Biochemist: The target is a cAMP-binding domain from Pseudomonadota, of the kind found in CRP and the regulatory subunits of cAMP-dependent protein kinases.

Its sequence is: MIAIMLSPFFIALQNFADAKERKLAEGQVLFQQGDKVDALFLVVSGEIRLIRYQADGSSITLQRTQAGSVLAEASLYSYHYHCHALAQRATCVSALPKETVIKYLQTDPKFAFNWSGYLAREVQQARFRSELLSLKTVAARLDAWLNWQGQALPAKGEWKVLAEQLGVSAEALYREIARRS

The starting antibody Fv is: VH: EVQLVESGGGLVQPGGSLRLSCAASGFTISDSDINWVRQAPGKGLEWVGEIGSENDLVTTHYAESVKGRFTISRDDSKNSLYLQMNSLKTEDTAVYYCARGYIYLAATDDPSYYENPWGQGTTVTVSS VL: DIVMTQTPLSLSVTPGQPASISCKSSQSLKTFLGVDLLNWVLQKPGQSPQRLIYEASKRDSGVPDRFSGSGSGTDFTLKISRVEAEDVGVYYCMQSLVGLTFGQGTKLEIK

Backbone model:
């Protein structure tokens, strides 16, 4: 069960008629804030981090996008990117030309319906993350996450990623998990 | 073997109602779009409507000629779908078929997923 | 609604000779995947319809290789390289991009 999290729509998008593959090394920039929006990106493998730099040079992570997700989908409706995109590790993306995506949104009803469903799921995820981050304790965040994700902890090697998703330190998460056993 | 079997046809008066059934075997009916297609005596094939699942949402679409009068529904526990026909007209007289739909968004290597069985049909006669 | 126009509406063919059926749609049938959602369906006498060709040119399982589909966008063709007695029936083209619509049908008969 290697590719268990990919939706049928995401798999179909990888076969988009004019899609072009791009490979990125760790730390390589996919696009910068202010660049013209020419394409929609699918993360095929690896991870892209969307960031915005602050006046003092520090950065804020807006989103981490892993394999199976569309990157910066709101940018279809903008002329310029509003953030930077960086590869967190060796990453492969599929670039879908913006104009072709818009064409098929207008002429292919099943594509348009599935695109809308994808966006609705992304809104649900964003709302869940907002709720999660409003909770005060590691225990409350972990409980909420388990209820959302189907009640099981991921494998131990993935707990560092889970802590990041919960917005807590790895040590705080490990302590909470230990307390439950 | 993938198979579809229609039933429930009969004679009915104009303005009446009738419910057709389509039982599937050899596949899970909720994994496919299923269509109703009809053929009036001596005429060609005419699409009636479809029911499908897109991202776990049940969707239906209808031909303009039946919209508002016909309703397609599905019972996953019985692996069956239904065509509820209300306000029947003489021009609804036809053999009604159900057929597994075309799936162009599926990304699968299983060739049986592309099988397109049609049922044997069930006859509806609307006459006064 | 997408209109499907099929020609000819009737064919009478000597066994062993080729046959060709044309289908035109009122708008492009091409999807975001670059494939055309045009199907060919055969209804033999006394039988239910059965699909022969999908995605304009792909044969269904069990369909003899003397059947071939071609075309793109709005113009499509079904060819039978050598007609046999078992090929008798009515052939329909059908689009599946926006709802479903069928051509008028082409009745194939043996001379």
């Amino acid at each position: 069960m290697i590719a268990i999290m990919l939706s049928p729509f995401f798999i179909a998008l990888q076969n988009f008629a004019d899609a072009k593959e791009r490979k990125l090394a760790e730390g390589q920039v996919l696009f910068q804030q202010g660049d013209k929006v020419d394409a929609l990106f699918l993360v095929v493998s690896g991870e892209i981090r969307l960031i915005r730099y602050q006046a003092d040079g520090s950065s804020i992570t807006l989103q981490r996008t892993q394999a199976g997700s569309v990157l910066a989908e709101a940018s279809l409706y903008s002329y310029h990117y509003h953030c930077h995109a960086l590869a967190q590790r060796a990453t492969c993306v599929s670039a879908l030309p913006k104009e072709t995506v818009i064409k098929y949104l207008q002429t292919d009803p099943k594509f348009a319906f599935n695109w809308s469903g994808y966006l609705a799921r992304e809104v649900q995820q964003a709302r869940f993350r907002s709720e999660l981050l409003s909770l005060k304790t590691v225990a409350a965040r972990l409980d909420a996450w388990l209820n959302w994700q189907g009640q099981a902890l991921p494998a131990k090697g993935e707990w560092k990623v889970l802590a990041e998703q919960l917005g807590v330190s790895a040590e705080a998460l490990y302590r909470e998990i230990a307390r439950r056993s | 073997e993938v198979q579809l079997v229609e039933s429930g046809g009969g004679l009915v008066q104009p303005g009446g109602s009738l419910r057709l059934s389509c039982a599937a075997s050899g596949f899970t009916i909720s994994d496919s779009d299923i269509n109703w297609v009809r053929q009036a005596p001596g005429k060609g094939l005419e699409w009636v409507g479809e029911i499908g699942s897109e991202n776990d949402l049940v969707t239906t679409h209808y031909a303009e000629s039946v919209k508002g009068r016909f309703t397609i529904s599905r019972d996953d526990s019985k692996n069956s779908l239904y065509l509820q026909m209300n306000s029947l007209k003489t021009e609804d007289t036809a053999v009604y078929y159900c057929a597994r739909g075309y799936i162009y968004l599926a990304a699968t290597d299983d060739p049986s997923y592309y099988e397109n069985p049609w049922g044997q049909g069930t006859t509806v006669t609307v006459s006064s | 609604d997408i209109v499907m126009t099929q020609t000819p509406l009737s064919l009478s063919v000597t066994p062993g000779q080729p046959a060709s059926i044309s289908c035109k749609s009122s708008q492009s049938l091409k999807t975001f995947l670059g494939v055309d959602l045009l199907n060919w369906v055969l209804q033999k006498p006394g039988q239910s319809p059965q699909r022969l060709i999908y995605e304009a040119s792909k044969r269904d399982s069990g369909v003899p290789d003397r059947f071939s589909g071609s075309g793109s966008g709005t113009d499509f063709t079904l060819k039978i390289s050598r007609v046999e007695a078992e090929d008798v029936g009515v052939y329909y083209c059908m689009q599946s991009l926006v709802g479903l619509t069928f051509g008028q049908g082409t009745k194939l008969e043996i001379k």

Where is the site?

Structural biologist: On a mostly helical surface, formed by target residues from Pro8 to Ala17 and from Tyr104 to Asn114. Every structure and change in binding here is computed, not measured. H: and L: mark the antibody's heavy and light chains, each numbered sequentially.

Biochemist: Suppose the first candidate carries H:p.Asp56Tyr. What happens to binding?

Structural biologist: Predicted binding stays about the same. In CDR-H2, the aspartate has no stable partner, while tyrosine rests against target Phe113. H:Tyr102 gains a backbone hydrogen bond to target Lys110, but H:Glu54 loses target Phe113 and Asn114. These changes may cancel, and the swap is not kept.

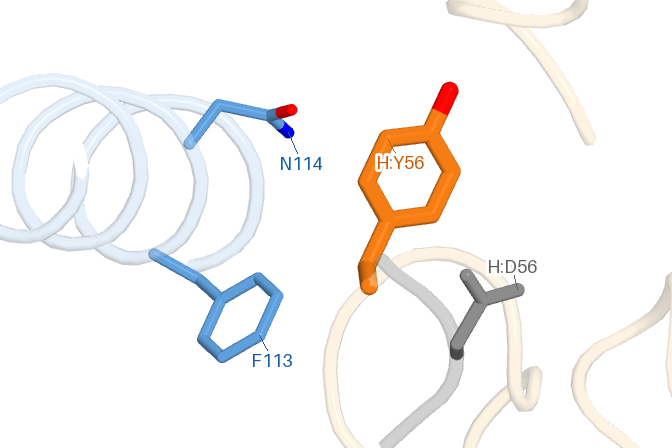
H:p.Asp56Tyr near target Phe113 and Asn114 (blue), with the old side chain (gray) overlaid on the pose of the new one (orange). The close-ups each come from a single predicted structure, whose polar contacts are dashed; the text follows the consensus of the predictions, so the two can differ.

Biochemist: Compared with the best design so far, does L:p.Phe32Asp improve binding?

Structural biologist: No, predicted binding declines sharply. This CDR-L1 phenylalanine nestles among target Ala12, Phe16, Tyr104 and Phe111, with backbone hydrogen bonds to target Ala17 and Asp108. Aspartate yields no reliable pose; burying a charge in that hydrophobic patch is probably costly.

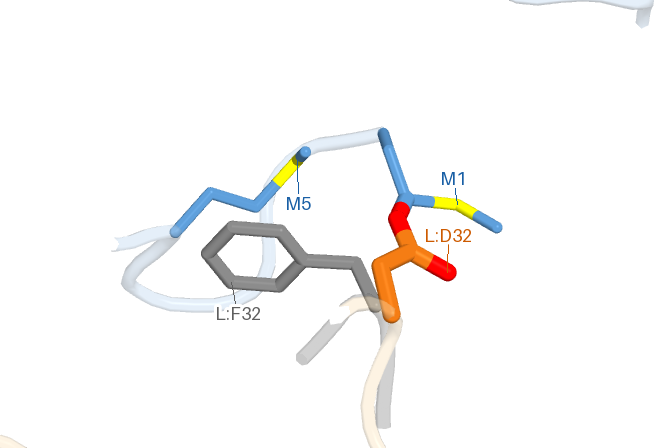
L:p.Phe32Asp, with the old binder overlaid on the new pose, near target Met1 and Met5.

Biochemist: How would you describe the impact of L:p.Phe32Val?

Structural biologist: Negative, the prediction says. Its contacts are uncertain, but valine, though hydrophobic, is probably too short to fill the ring's place among the target's aromatics.

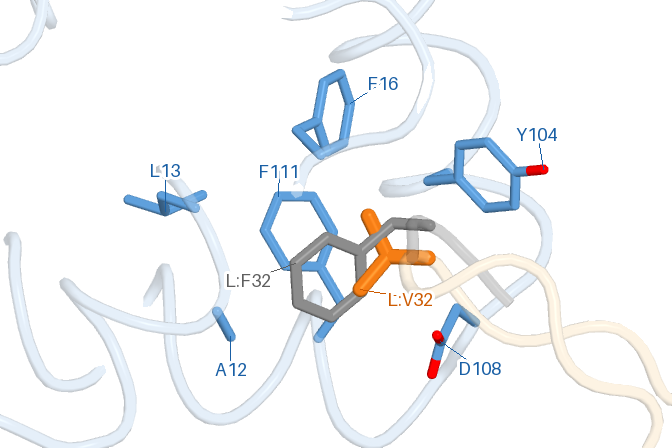
L:p.Phe32Val with target Phe16, Tyr104 and Phe111.

Biochemist: True or false: L:p.Phe32Trp would favor binding.

Structural biologist: False; it is predicted to disfavor binding. Tryptophan is aromatic too, yet cannot be placed with confidence. Its larger ring system may not fit where phenylalanine does.

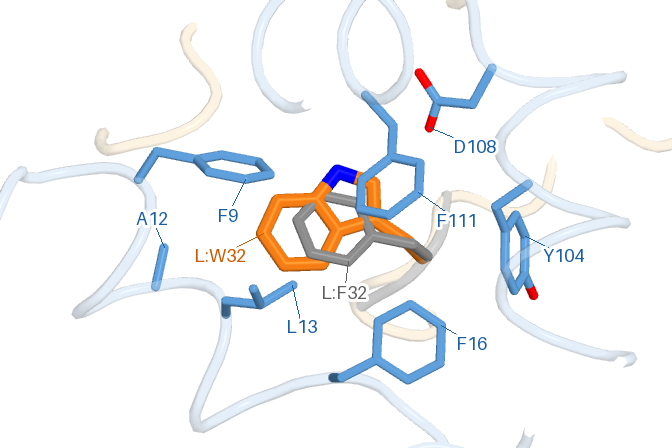
L:p.Phe32Trp with target Phe9, Phe16, Tyr104 and Phe111.

Biochemist: Is H:p.Asp33Pro likely to make the binder stickier?

Structural biologist: No, it is expected to be less sticky. H:Asp33, in CDR-H1, forms a salt bridge with target Lys110. Proline removes the charge and restricts the backbone. Either could matter, and the new pose is too uncertain to separate them.

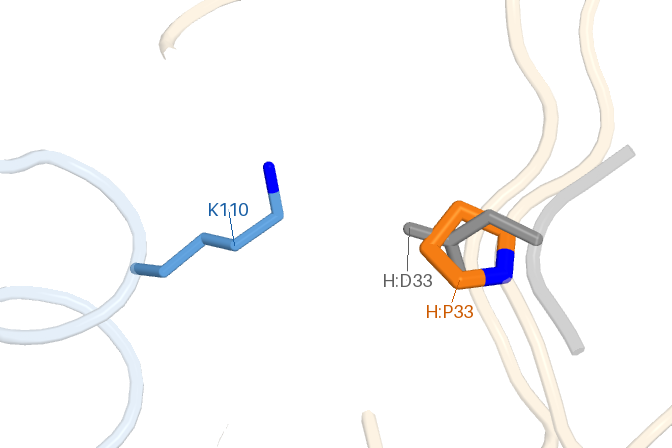
H:p.Asp33Pro, overlaid on the new pose, with target Lys110.

Biochemist: What does H:p.Tyr104Glu do to affinity?

Structural biologist: It reduces predicted affinity. This CDR-H3 tyrosine hydrogen-bonds to target Asp108 and lies against target Lys110. Glutamate's placement is unresolved, but it lacks the ring and might repel that aspartate.

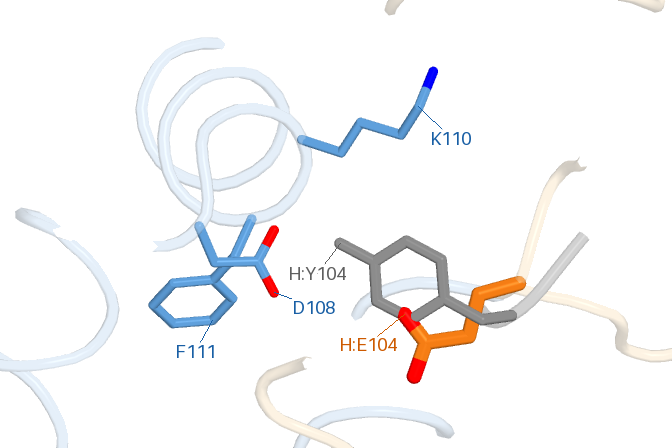
H:p.Tyr104Glu with target Asp108, Lys110 and Phe111.

Biochemist: If H:p.Asp33Arg goes in, what happens to binding?

Structural biologist: Computed binding decreases greatly. No dependable pose emerges, but the charge reversal plausibly turns the attraction to target Lys110 into repulsion. That would explain why it fares worse than neutral proline.

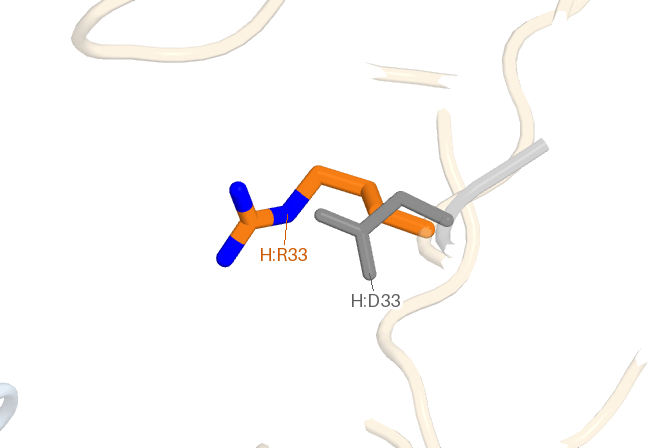
H:p.Asp33Arg, with the old binder overlaid on the new pose.

Biochemist: Does the H:p.Asn55Phe candidate improve on the best design so far?

Structural biologist: No, modelled binding declines. H:Asn55, in CDR-H2, hydrogen-bonds to target Asn114. Phenylalanine's side chain cannot do that, which may be the cost, although its own contacts are unclear.

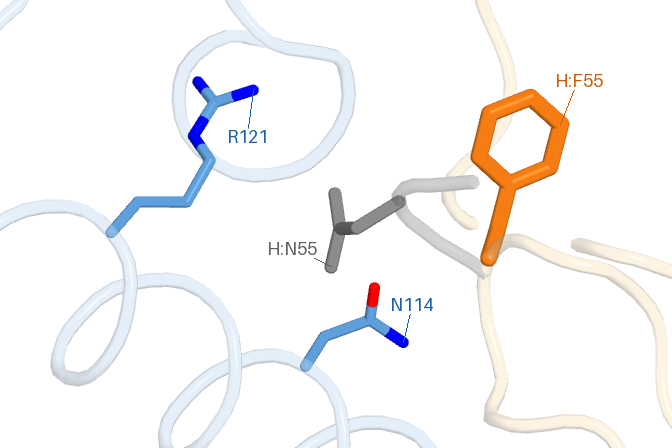
H:p.Asn55Phe with target Asn114 and Arg121.

Biochemist: What impact does H:p.Tyr104Phe have?

Structural biologist: A negative one, by the prediction. The ring stays and only the hydroxyl goes. The resulting geometry is uncertain, but this suggests that the hydrogen bond to target Asp108 matters beyond any packing against target Lys110.

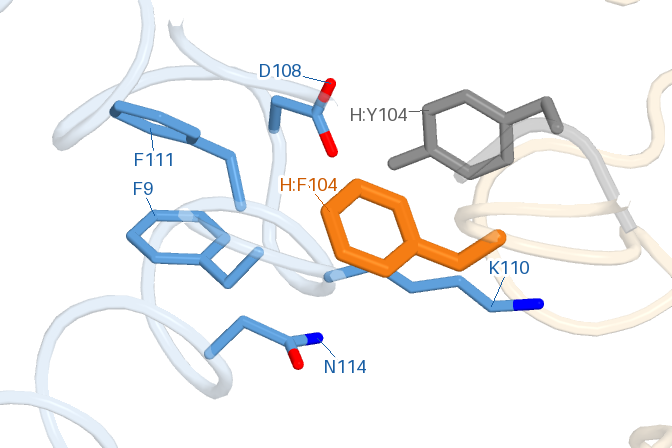
H:p.Tyr104Phe with target Asp108, Lys110 and Phe111.

Biochemist: True or false: L:p.Phe32Thr would favor binding.

Structural biologist: False; it is predicted to disfavor binding strongly, and gives no trustworthy pose. Threonine is about valine's size yet fares worse, suggesting that a hydroxyl in the hydrophobic patch adds to the cost of losing the ring.

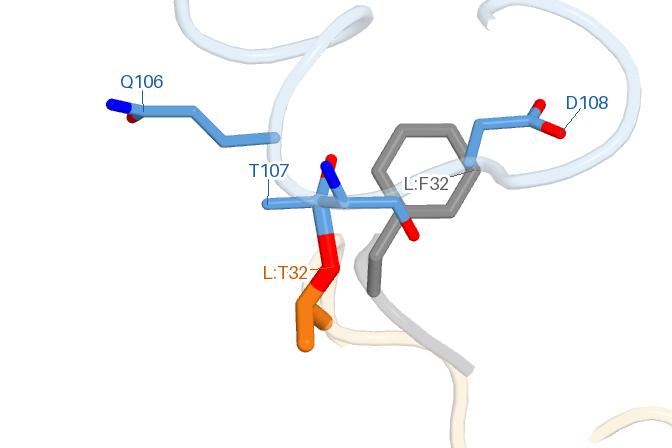
L:p.Phe32Thr, overlaid on the new pose, with target Gln106, Thr107 and Asp108.

Biochemist: Would H:p.Asn55Val make the binder stickier?

Structural biologist: No, less sticky, as modelled. Valine's position is unsettled, but it too lacks an amide to offer target Asn114. With both small and large hydrophobic replacements falling short, lost polarity seems a likelier cause than size.

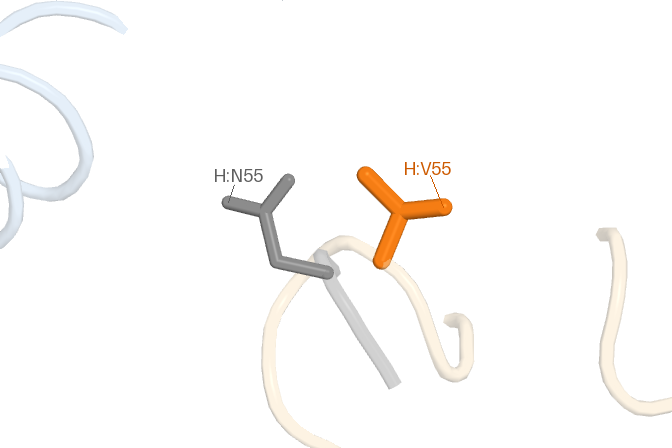
H:p.Asn55Val, with the old binder overlaid on the new pose.

Biochemist: What does L:p.Phe32Arg do to affinity?

Structural biologist: It reduces predicted affinity severely. The new contacts cannot be assigned, but a long, charged side chain is presumably a poor substitute for a ring beside target Phe16 and Phe111.

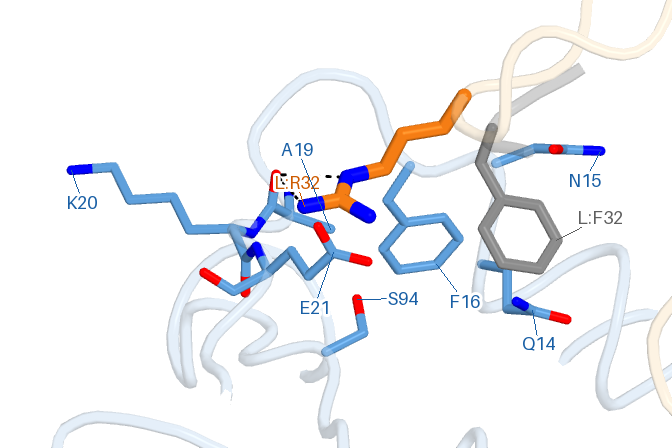
L:p.Phe32Arg, overlaid on the new pose, with target Asn15, Phe16 and Glu21.

Biochemist: And what happens with L:p.Leu97Val?

Structural biologist: Predicted binding decreases. This CDR-L3 leucine only grazes target Thr107, Asp108 and Pro109, and valine has no reliable placement, so the contacts do not really explain the loss. The starting Fv remains the best design so far.

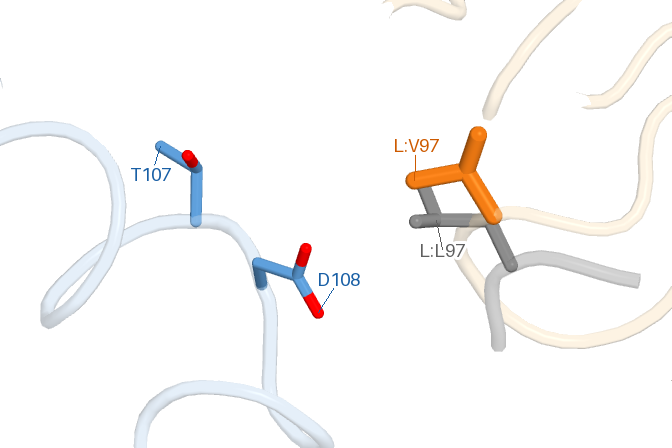
L:p.Leu97Val with target Thr107 and Asp108.

Biochemist: Against that design, does H:p.Ile103Asp improve binding?

Structural biologist: Yes, predicted binding improves greatly. The CDR-H3 isoleucine makes no consistent contact, whereas aspartate sits against target Lys110. H:Asp56 gains a salt bridge to that lysine, H:Tyr104 packs against target Asp108, and H:Ala107 meets target Pro8. Meanwhile, H:Glu54 loses target Phe113 and Asn114, and L:Phe32 loses target Ala12. More negative charge around the lysine probably outweighs those losses. This swap is carried forward.

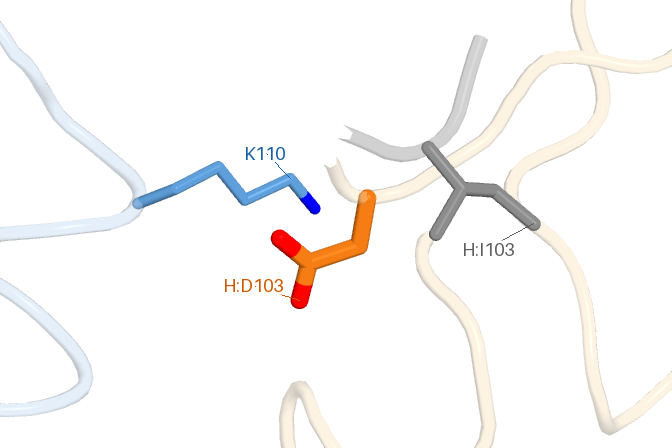
H:p.Ile103Asp, overlaid on the new pose, with target Lys110.

Biochemist: On that background, how would you describe the impact of L:p.Phe32Asn?

Structural biologist: Strongly negative, in the prediction. Here the phenylalanine touches target Leu13, Phe16, Tyr104 and Phe111 and keeps its backbone hydrogen bond to target Asp108. Asparagine gives no convincing pose and is probably too small and polar for that patch. The phenylalanine stays.

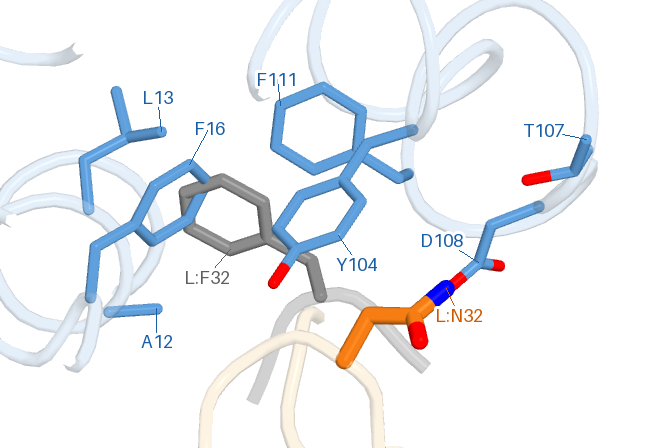
L:p.Phe32Asn with target Leu13, Phe16, Tyr104 and Phe111.

Biochemist: True or false: relative to the best design so far, L:p.Leu33Ile would favor binding.

Structural biologist: True, as computed, and the swap is kept. In this background the CDR-L1 leucine touches only target Ala12, while isoleucine also reaches target Asn15. Neighboring L:Phe32 picks up target Phe9 and Ala12, and H:Asp103 forms a salt bridge with target Lys110. Packing is lost between H:Tyr104 and target Asp108, and between H:Leu105 and target Asn114. Branching nearer the backbone may seat the loop better against the helix.

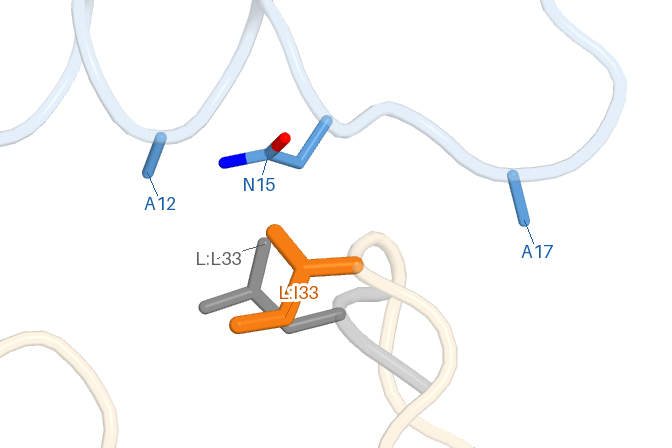
L:p.Leu33Ile with target Ala12, Asn15 and Ala17.

Biochemist: Which candidate is best overall?

Structural biologist: The one combining H:p.Ile103Asp and L:p.Leu33Ile. It is predicted to bind far better than the start, with moderate confidence in the modelled interface.

Its sequence is: VH: EVQLVESGGGLVQPGGSLRLSCAASGFTISDSDINWVRQAPGKGLEWVGEIGSENDLVTTHYAESVKGRFTISRDDSKNSLYLQMNSLKTEDTAVYYCARGYDYLAATDDPSYYENPWGQGTTVTVSS VL: DIVMTQTPLSLSVTPGQPASISCKSSQSLKTFIGVDLLNWVLQKPGQSPQRLIYEASKRDSGVPDRFSGSGSGTDFTLKISRVEAEDVGVYYCMQSLVGLTFGQGTKLEIK

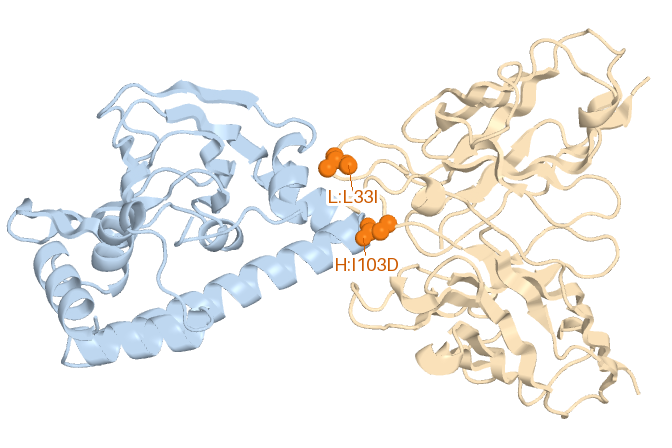
The whole final complex, with the target pale blue, the binder pale orange, and H:Asp103 and L:Ile33 as orange spheres.

Biochemist: So what does this target want from a binder?

Structural biologist: The predictions favor two anchors. One is L:Phe32 in the hydrophobic patch of target Phe9, Ala12, Leu13, Phe16, Tyr104 and Phe111, with L:Ile33 alongside. The other is an acidic cluster of H:Asp33, H:Asp56 and H:Asp103 around target Lys110, with H:Tyr104 lying against that lysine and hydrogen-bonding to target Asp108. Nonpolar side chains add support: H:Leu57 meets target Phe113, while L:Leu97 and L:Val98 cover target Pro109.

The predictions disfavor resizing L:Phe32 and, even more, making it polar or charged. They also argue against removing or reversing the charge of H:Asp33, dropping the hydroxyl of H:Tyr104, or shortening L:Leu97. Hydrophobic replacements for H:Asn55 are disfavored in the starting Fv too, although its hydrogen bond is not among the final design's contacts.